Mutating a nanobody against a Caulobacter DUF1493 protein

The target is a DUF1493 family protein from an unclassified Caulobacter.

Target sequence: MSREEARDRVVAKLRELTFLKDKPIADDTEVYADLAIDGDDLEDLALWMARTFGVDVSRAELGRFAPEAGKPALGWFGLRAYKSLTVADLLDAVETKRWPAR

Starting nanobody, numbered sequentially along the chain: QVQLVESGGGSVQAGGSLRLSCAASGYTYSIKAIAWFRQAPGKGDERVAVIVTGTGSTNYADSVKGRFTISQDNAKNTVYLQMNSLKPEDTALYYCASARRAGGPGGFQNWGQGTQVTVSS

Predicted starting complex, target first:
């Protein structure tokens, strides 16, 4: 499978997993910061990558940072941070067969 | 388990403004996104705006871009729709809905009862 063919499939999947349907998707697009893909949607992305491209997702960090102890956990608000994960990182993972190590 | 209550609807002249509120209660940890929909007579439902609560990111229907703004007040578990430069074609029942995820089966699963907006010429 060519990198361009993989890119088309990855972009289509990302569009399914985001509420931000008009957002442009390029190789430097951030999965979380630009497309707001996290939680169950990020888990689905990782599982789909494993199923579709044979990517080893055992190292995927799909969880969120917990709030500081003693503060209420508000599911309404976002996590403190996710590590950068770009479309280019996903395409590299298709080639290496490994989810990004970062 | 999630309850959504809209308020702020009413009648206004063309060119006017209204602000709708969507107050969420119950198991609000499950909410990933809140959207505003509208249904006008003789038309299907239209999603006019969505906010992803974790990032604050937003998306708008072309019909309302530049005129409507969706926002959130995290302390009150409330999402707002500021509607400016209203036109008669904005007349509809407006309702909010919540979703726990974007992909997979389902979608927006919790719905409010709606608030009527009427824009007269």

All structures and binding effects here are computed rather than measured, and may be mistaken.

The first design makes R101Y/A102G in CDR3. R101 forms salt bridges with target D41 and D44, while A102 packs on target L17, T18 and F19. Compared with the starting baseline, the pair is predicted to reduce affinity sharply. No reliable pose emerges; lost charge pairing and a more flexible loop could both contribute.

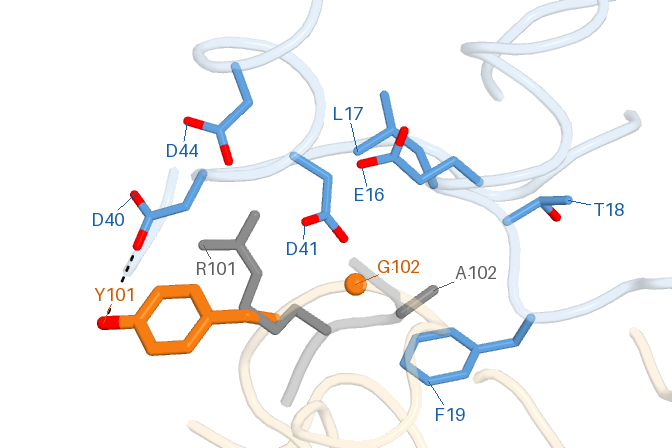
R101Y/A102G near target F19, D41 and D44, with old side chains gray, new ones orange and target residues blue. Dashes in these pictures mark polar contacts in a single prediction; some don't hold up in repeat predictions, and the text doesn't count them.

Y29F/R101I/A102M changes the same CDR3 residues along with Y29 in CDR1, which grazes target A73 and W76. The change badly hurts predicted binding. The binder cannot be placed with confidence, but isoleucine has no charge to offer the target's aspartates.

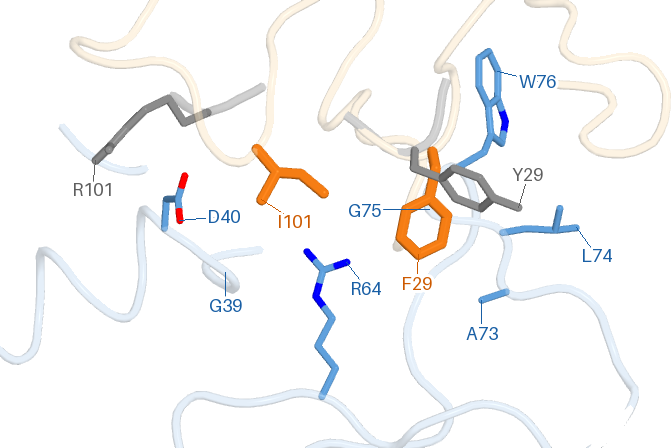
R101I and Y29F laid onto the earlier design's pose, near target D40, A73 and W76.

I31V/A102R shortens a CDR1 residue that rests on target W76 and enlarges the alanine beside target F19. Where these mutations are made, predicted affinity falls steeply. The pose is unresolved. Arginine might suit the nearby acids in charge yet be too large for the alanine's place.

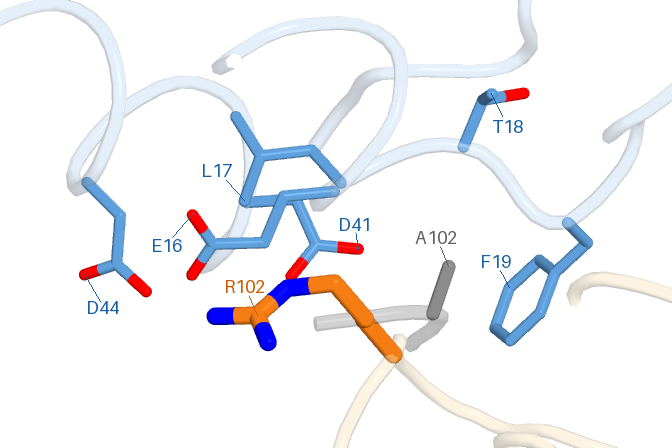
A102R beside target L17, T18, F19 and D41.

In A33G/I34L/V52A, the original CDR1 residues A33 and I34 touch target F19 and W76 respectively, and V52 in CDR2 packs on target F19 and A36. With these mutations present, the binder's hold is predicted to tighten, and this design becomes the baseline. G33 and A52 now only brush the target, and L34 makes no lasting contact. Less packing does not explain a gain, though the smaller residues may let target F19 settle more comfortably.

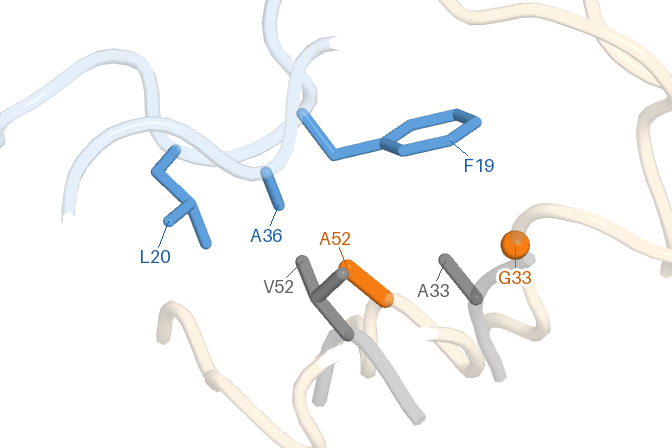
V52A and A33G around target F19, L20 and A36.

The next design is G54S/T58A/R101I. In CDR2, G54 hydrogen-bonds through its backbone to target Y32 and T58 skims target L20; R101 pairs with target D44. Relative to the new baseline, the set is predicted to reduce affinity greatly. No dependable pose results. Losing the arginine is a plausible cause, although it is not tested alone.

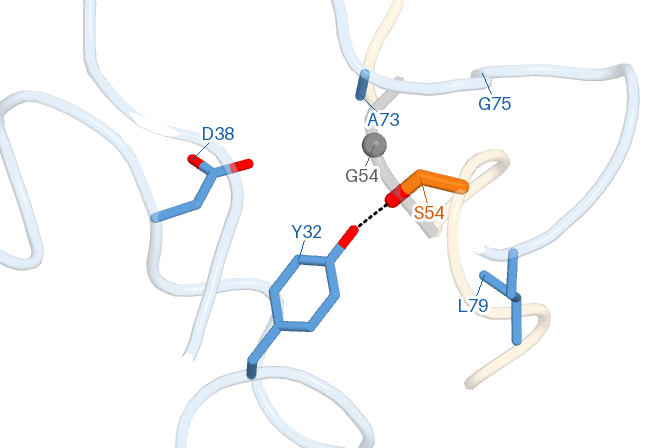
G54S near target Y32, D38 and A73.

A52S/F108L alters A52, which lightly touches target F19 and A36, and the CDR3 residue F108, which packs on target F19. This change is computed to hurt binding severely. With no trustworthy pose, one can only infer that a polar serine and the loss of an aromatic partner may suit the target's phenyl ring poorly.

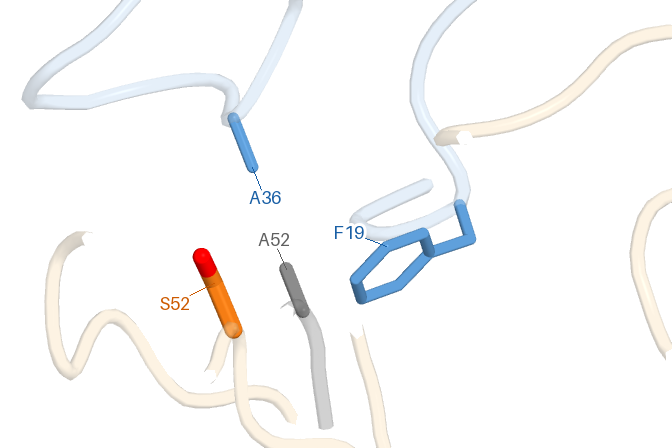
A52S beside target F19 and A36.

A52V/G54L/S57F enlarges CDR2 residues lying against target F19, Y32 and L20, respectively. Where it is made, predicted affinity drops a long way. V52 packs on target F19 and A36, L54 on target P67 and A73, and F57 on target L20 and D34. More packing is evidently not enough: the bond from position 54 to target Y32 is gone, and the added bulk may seat the loop less well.

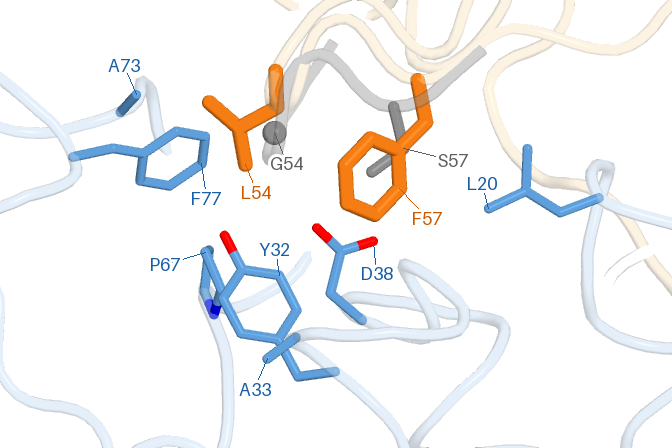
G54L and S57F among target L20, Y32, P67 and A73.

G33L/N59S/R101Y replaces the glycine next to target F19, a CDR2 asparagine resting on target L20, and the arginine paired with target D44. With these substitutions, the binder's hold is expected to loosen. L33 packs on target F19, but binder V50 loses that contact. S59 gains a hydrogen bond to the backbone of target D22, while Y101 only grazes the target. The new contacts probably fail to repay the lost salt bridge.

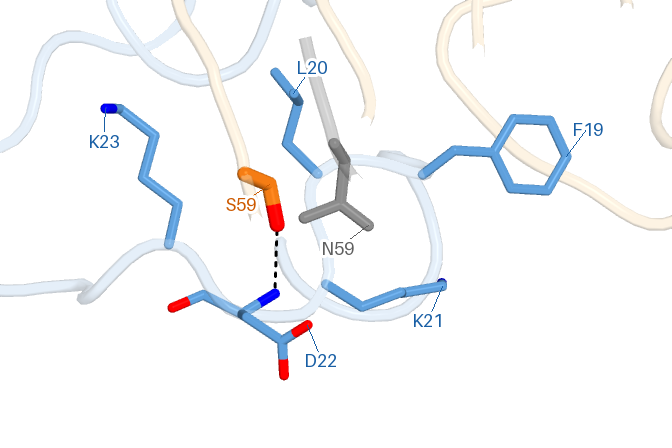
N59S beside target L20 and D22.

In Y27L/G33A/A102P, Y27 of CDR1 starts in slight contact with target G70, G33 borders target F19, and the backbone of A102 hydrogen-bonds to target D41. Against the baseline, the combination is predicted to reduce affinity markedly. It gives no convincing pose. Proline lacks an amide hydrogen and restricts the backbone, so it may disrupt the bond to the aspartate.

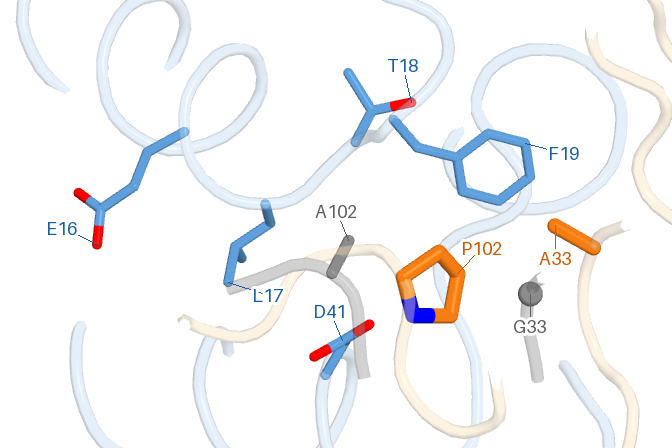
A102P and G33A near target T18, F19 and D41.

G54I/F108H changes the glycine bonded to target Y32 and the phenylalanine packed on target F19. The change hurts modelled binding heavily. The pose is again uncertain. A branched side chain may strain CDR2, and histidine is a more polar partner for the target's ring.

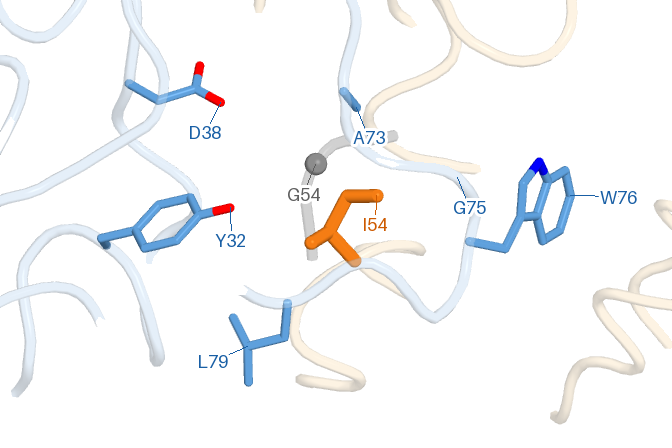
G54I near target Y32, D38 and A73.

R100L/A102S replaces a CDR3 arginine that only just reaches target D40, together with the alanine on target L17, T18 and F19. Where these mutations are made, predicted affinity declines. The binder shifts and picks up contacts with target W76, while L100 has no stable partner and S102 merely brushes target D40. Contact with the tryptophan seems a poor exchange for the original seating of CDR3.

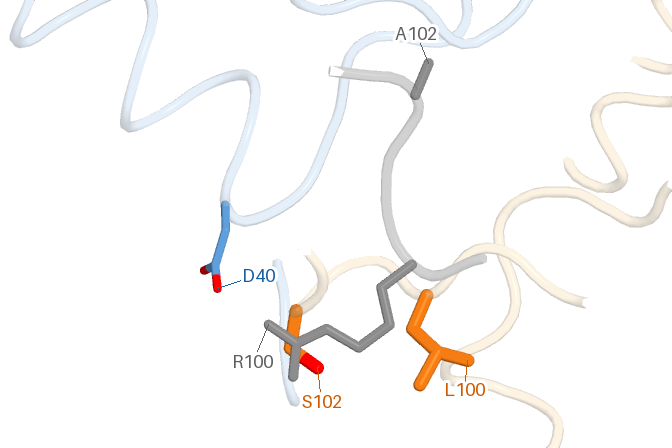
A102S and R100L near target D40, with the old binder laid onto the new pose.

Y29V/A102V removes a ring that now packs on target P72 and adds branching beside target F19. With both present, the hold is predicted to loosen considerably. V29 loses steady contact. V102 keeps the bond to target D41 and adds a backbone bond to target F19, but binder A99 and F108 no longer pack on that phenylalanine. Even valine may be large enough to displace its neighbours.

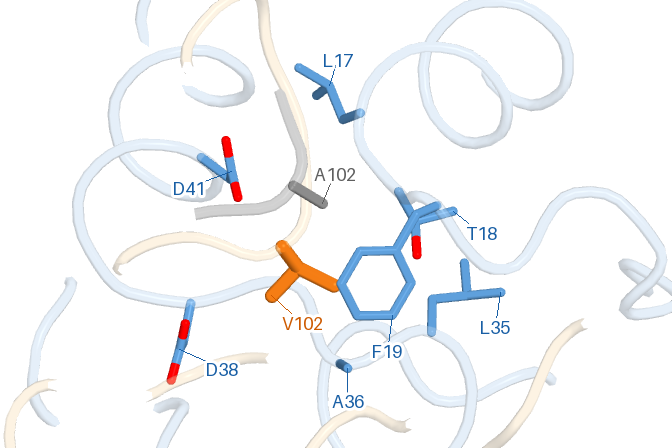
A102V among target F19, A36 and D41.

Y27V/Y29R replaces the CDR1 tyrosines, Y27 at the edge of target G70 and Y29 on target P72. Compared with the baseline, it is predicted to reduce affinity greatly. V27 has no persistent contact, and R29 only skims target P72 and A73. Aromatic rings stack well on proline, so that packing may be missed, though the tyrosines could also support the loop's shape.

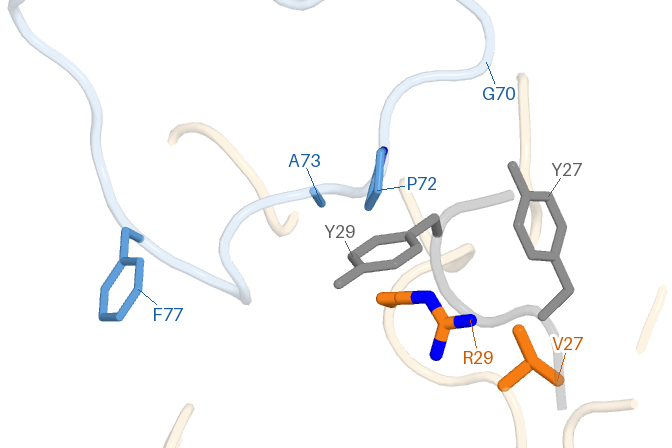
Y29R and Y27V near target G70, P72 and A73.

G33A/A52V/S57A restores the starting residues at two positions that lightly touch target F19, and trims the serine on target L20. The change hurts predicted binding. A33 and V52 pack on target F19 again, and A57 still meets target L20. This fits a preference for room around the phenylalanine, but the lost serine hydroxyl could also matter.

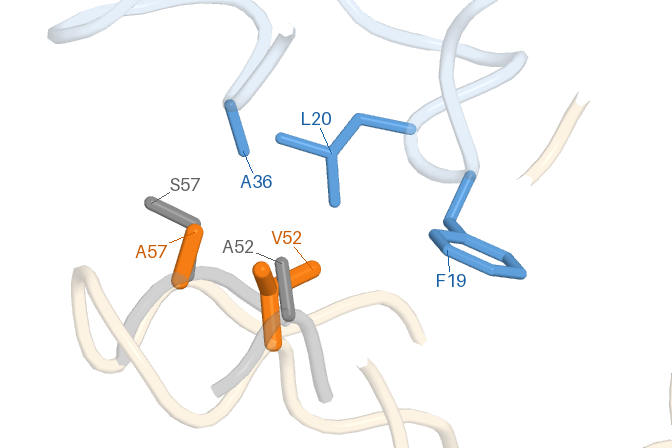
A52V and S57A beside target F19, L20 and A36.

Y29M/R101M puts methionine in place of the tyrosine on target P72 and the arginine at target D40 and D44. Where this pair is introduced, computed affinity falls sharply. M29 still packs on the proline, but the binder shifts, M101 lies against target D38, and A102 loses its bond to target D41. A long side chain without charge apparently cannot keep CDR3 in place.

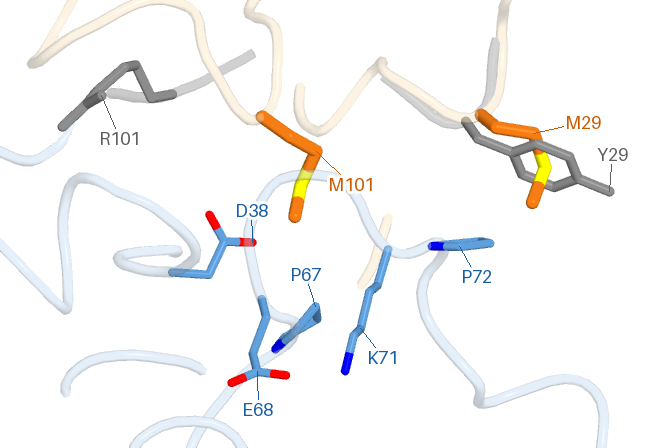
R101M and Y29M near target D38 and P72, with the old binder laid onto the new pose.

G33L/R101I fills the space beside target F19 and removes the arginine that reaches target D44. With these mutations, the binder's hold is expected to loosen greatly. No credible pose is found; crowding and lost charge pairing are both reasonable suspects.

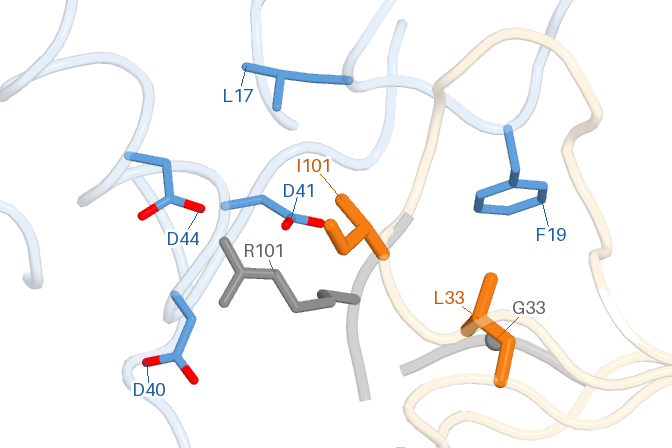
R101I and G33L near target F19, D40, D41 and D44.

G54N/T58A changes the glycine whose backbone bonds to target Y32 and the threonine that skims target L20. Compared with the baseline, the pair is predicted to enhance affinity, and it is carried forward. N54 packs on target Y32 and hydrogen-bonds to target D38 and the backbone of target A36, while A58 remains marginal. The short amide's fit to these polar groups is the likelier explanation, though neither mutation is isolated. T58A also appeared in G54S/T58A/R101I, so that design's poor showing did not rule it out.

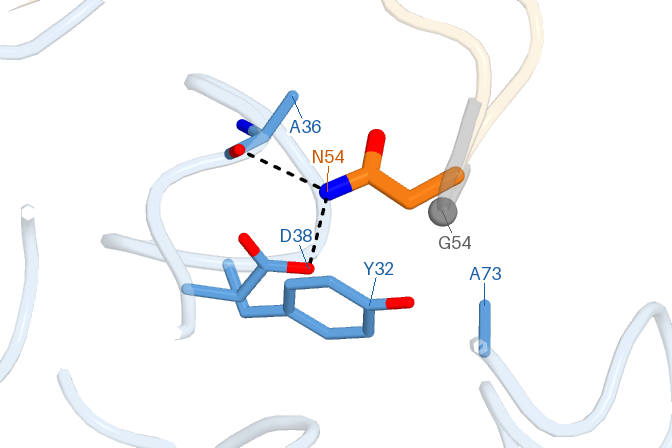
G54N among target Y32, A36 and D38.

A52V/N54R enlarges the alanine near target F19 and replaces the asparagine bonded to target A36 and D38. The change hurts predicted binding relative to the updated baseline. V52 packs on target F19 and A36. R54 forms a salt bridge with target D38 and reaches target P67 and A73, but gives up the asparagine's contacts with target Y32 and A36. The salt bridge may not compensate for that close fit, or valine may crowd the site.

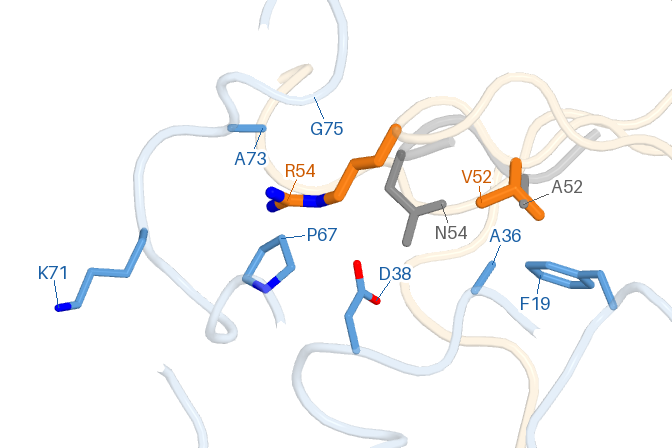
N54R and A52V near target F19, A36, D38 and P67.

The best design overall carries A33G/I34L/V52A/G54N/T58A. It is predicted to bind far better than the start, with moderate confidence in the modelled interface.

Final sequence: QVQLVESGGGSVQAGGSLRLSCAASGYTYSIKGLAWFRQAPGKGDERVAVIATNTGSANYADSVKGRFTISQDNAKNTVYLQMNSLKPEDTALYYCASARRAGGPGGFQNWGQGTQVTVSS

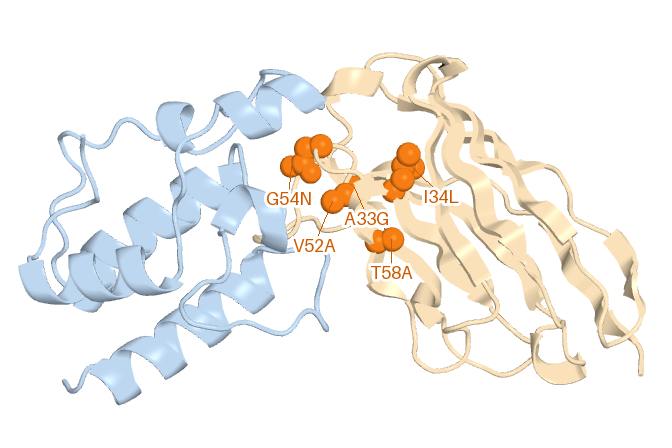
The final complex, with the target pale blue, the binder pale orange and side chains that differ from the start as orange spheres.

Because the mutations came in groups, the preferences at single positions remain inferences. The predictions favor a binder that surrounds target F19 without crowding it: K32, V50, A99, A102 and aromatic F108 supply the packing, with small residues at 33 and 52. Alanine appears best at 102, where it also sits against target L17 and T18 and, like G103, bonds to target D41 through its backbone.

The target's acidic patch favors positive charge at particular places, with binder R101 reaching target D41 and D44 and binder K32 pairing with target D38. At binder position 54, the favored residue is a compact, neutral asparagine that meets target Y32, A36 and D38. Around the edges, binder Y29 covers target P72, T55 lies on target Y32 and A36, S57 and N59 rest on target L20, and framework K65 pairs with target D22.

The predictions argue against removing the charge at 101, replacing A102, giving up the rings at 29 and 108, or adding bulk at 33, 52 and 54 merely to gain contacts.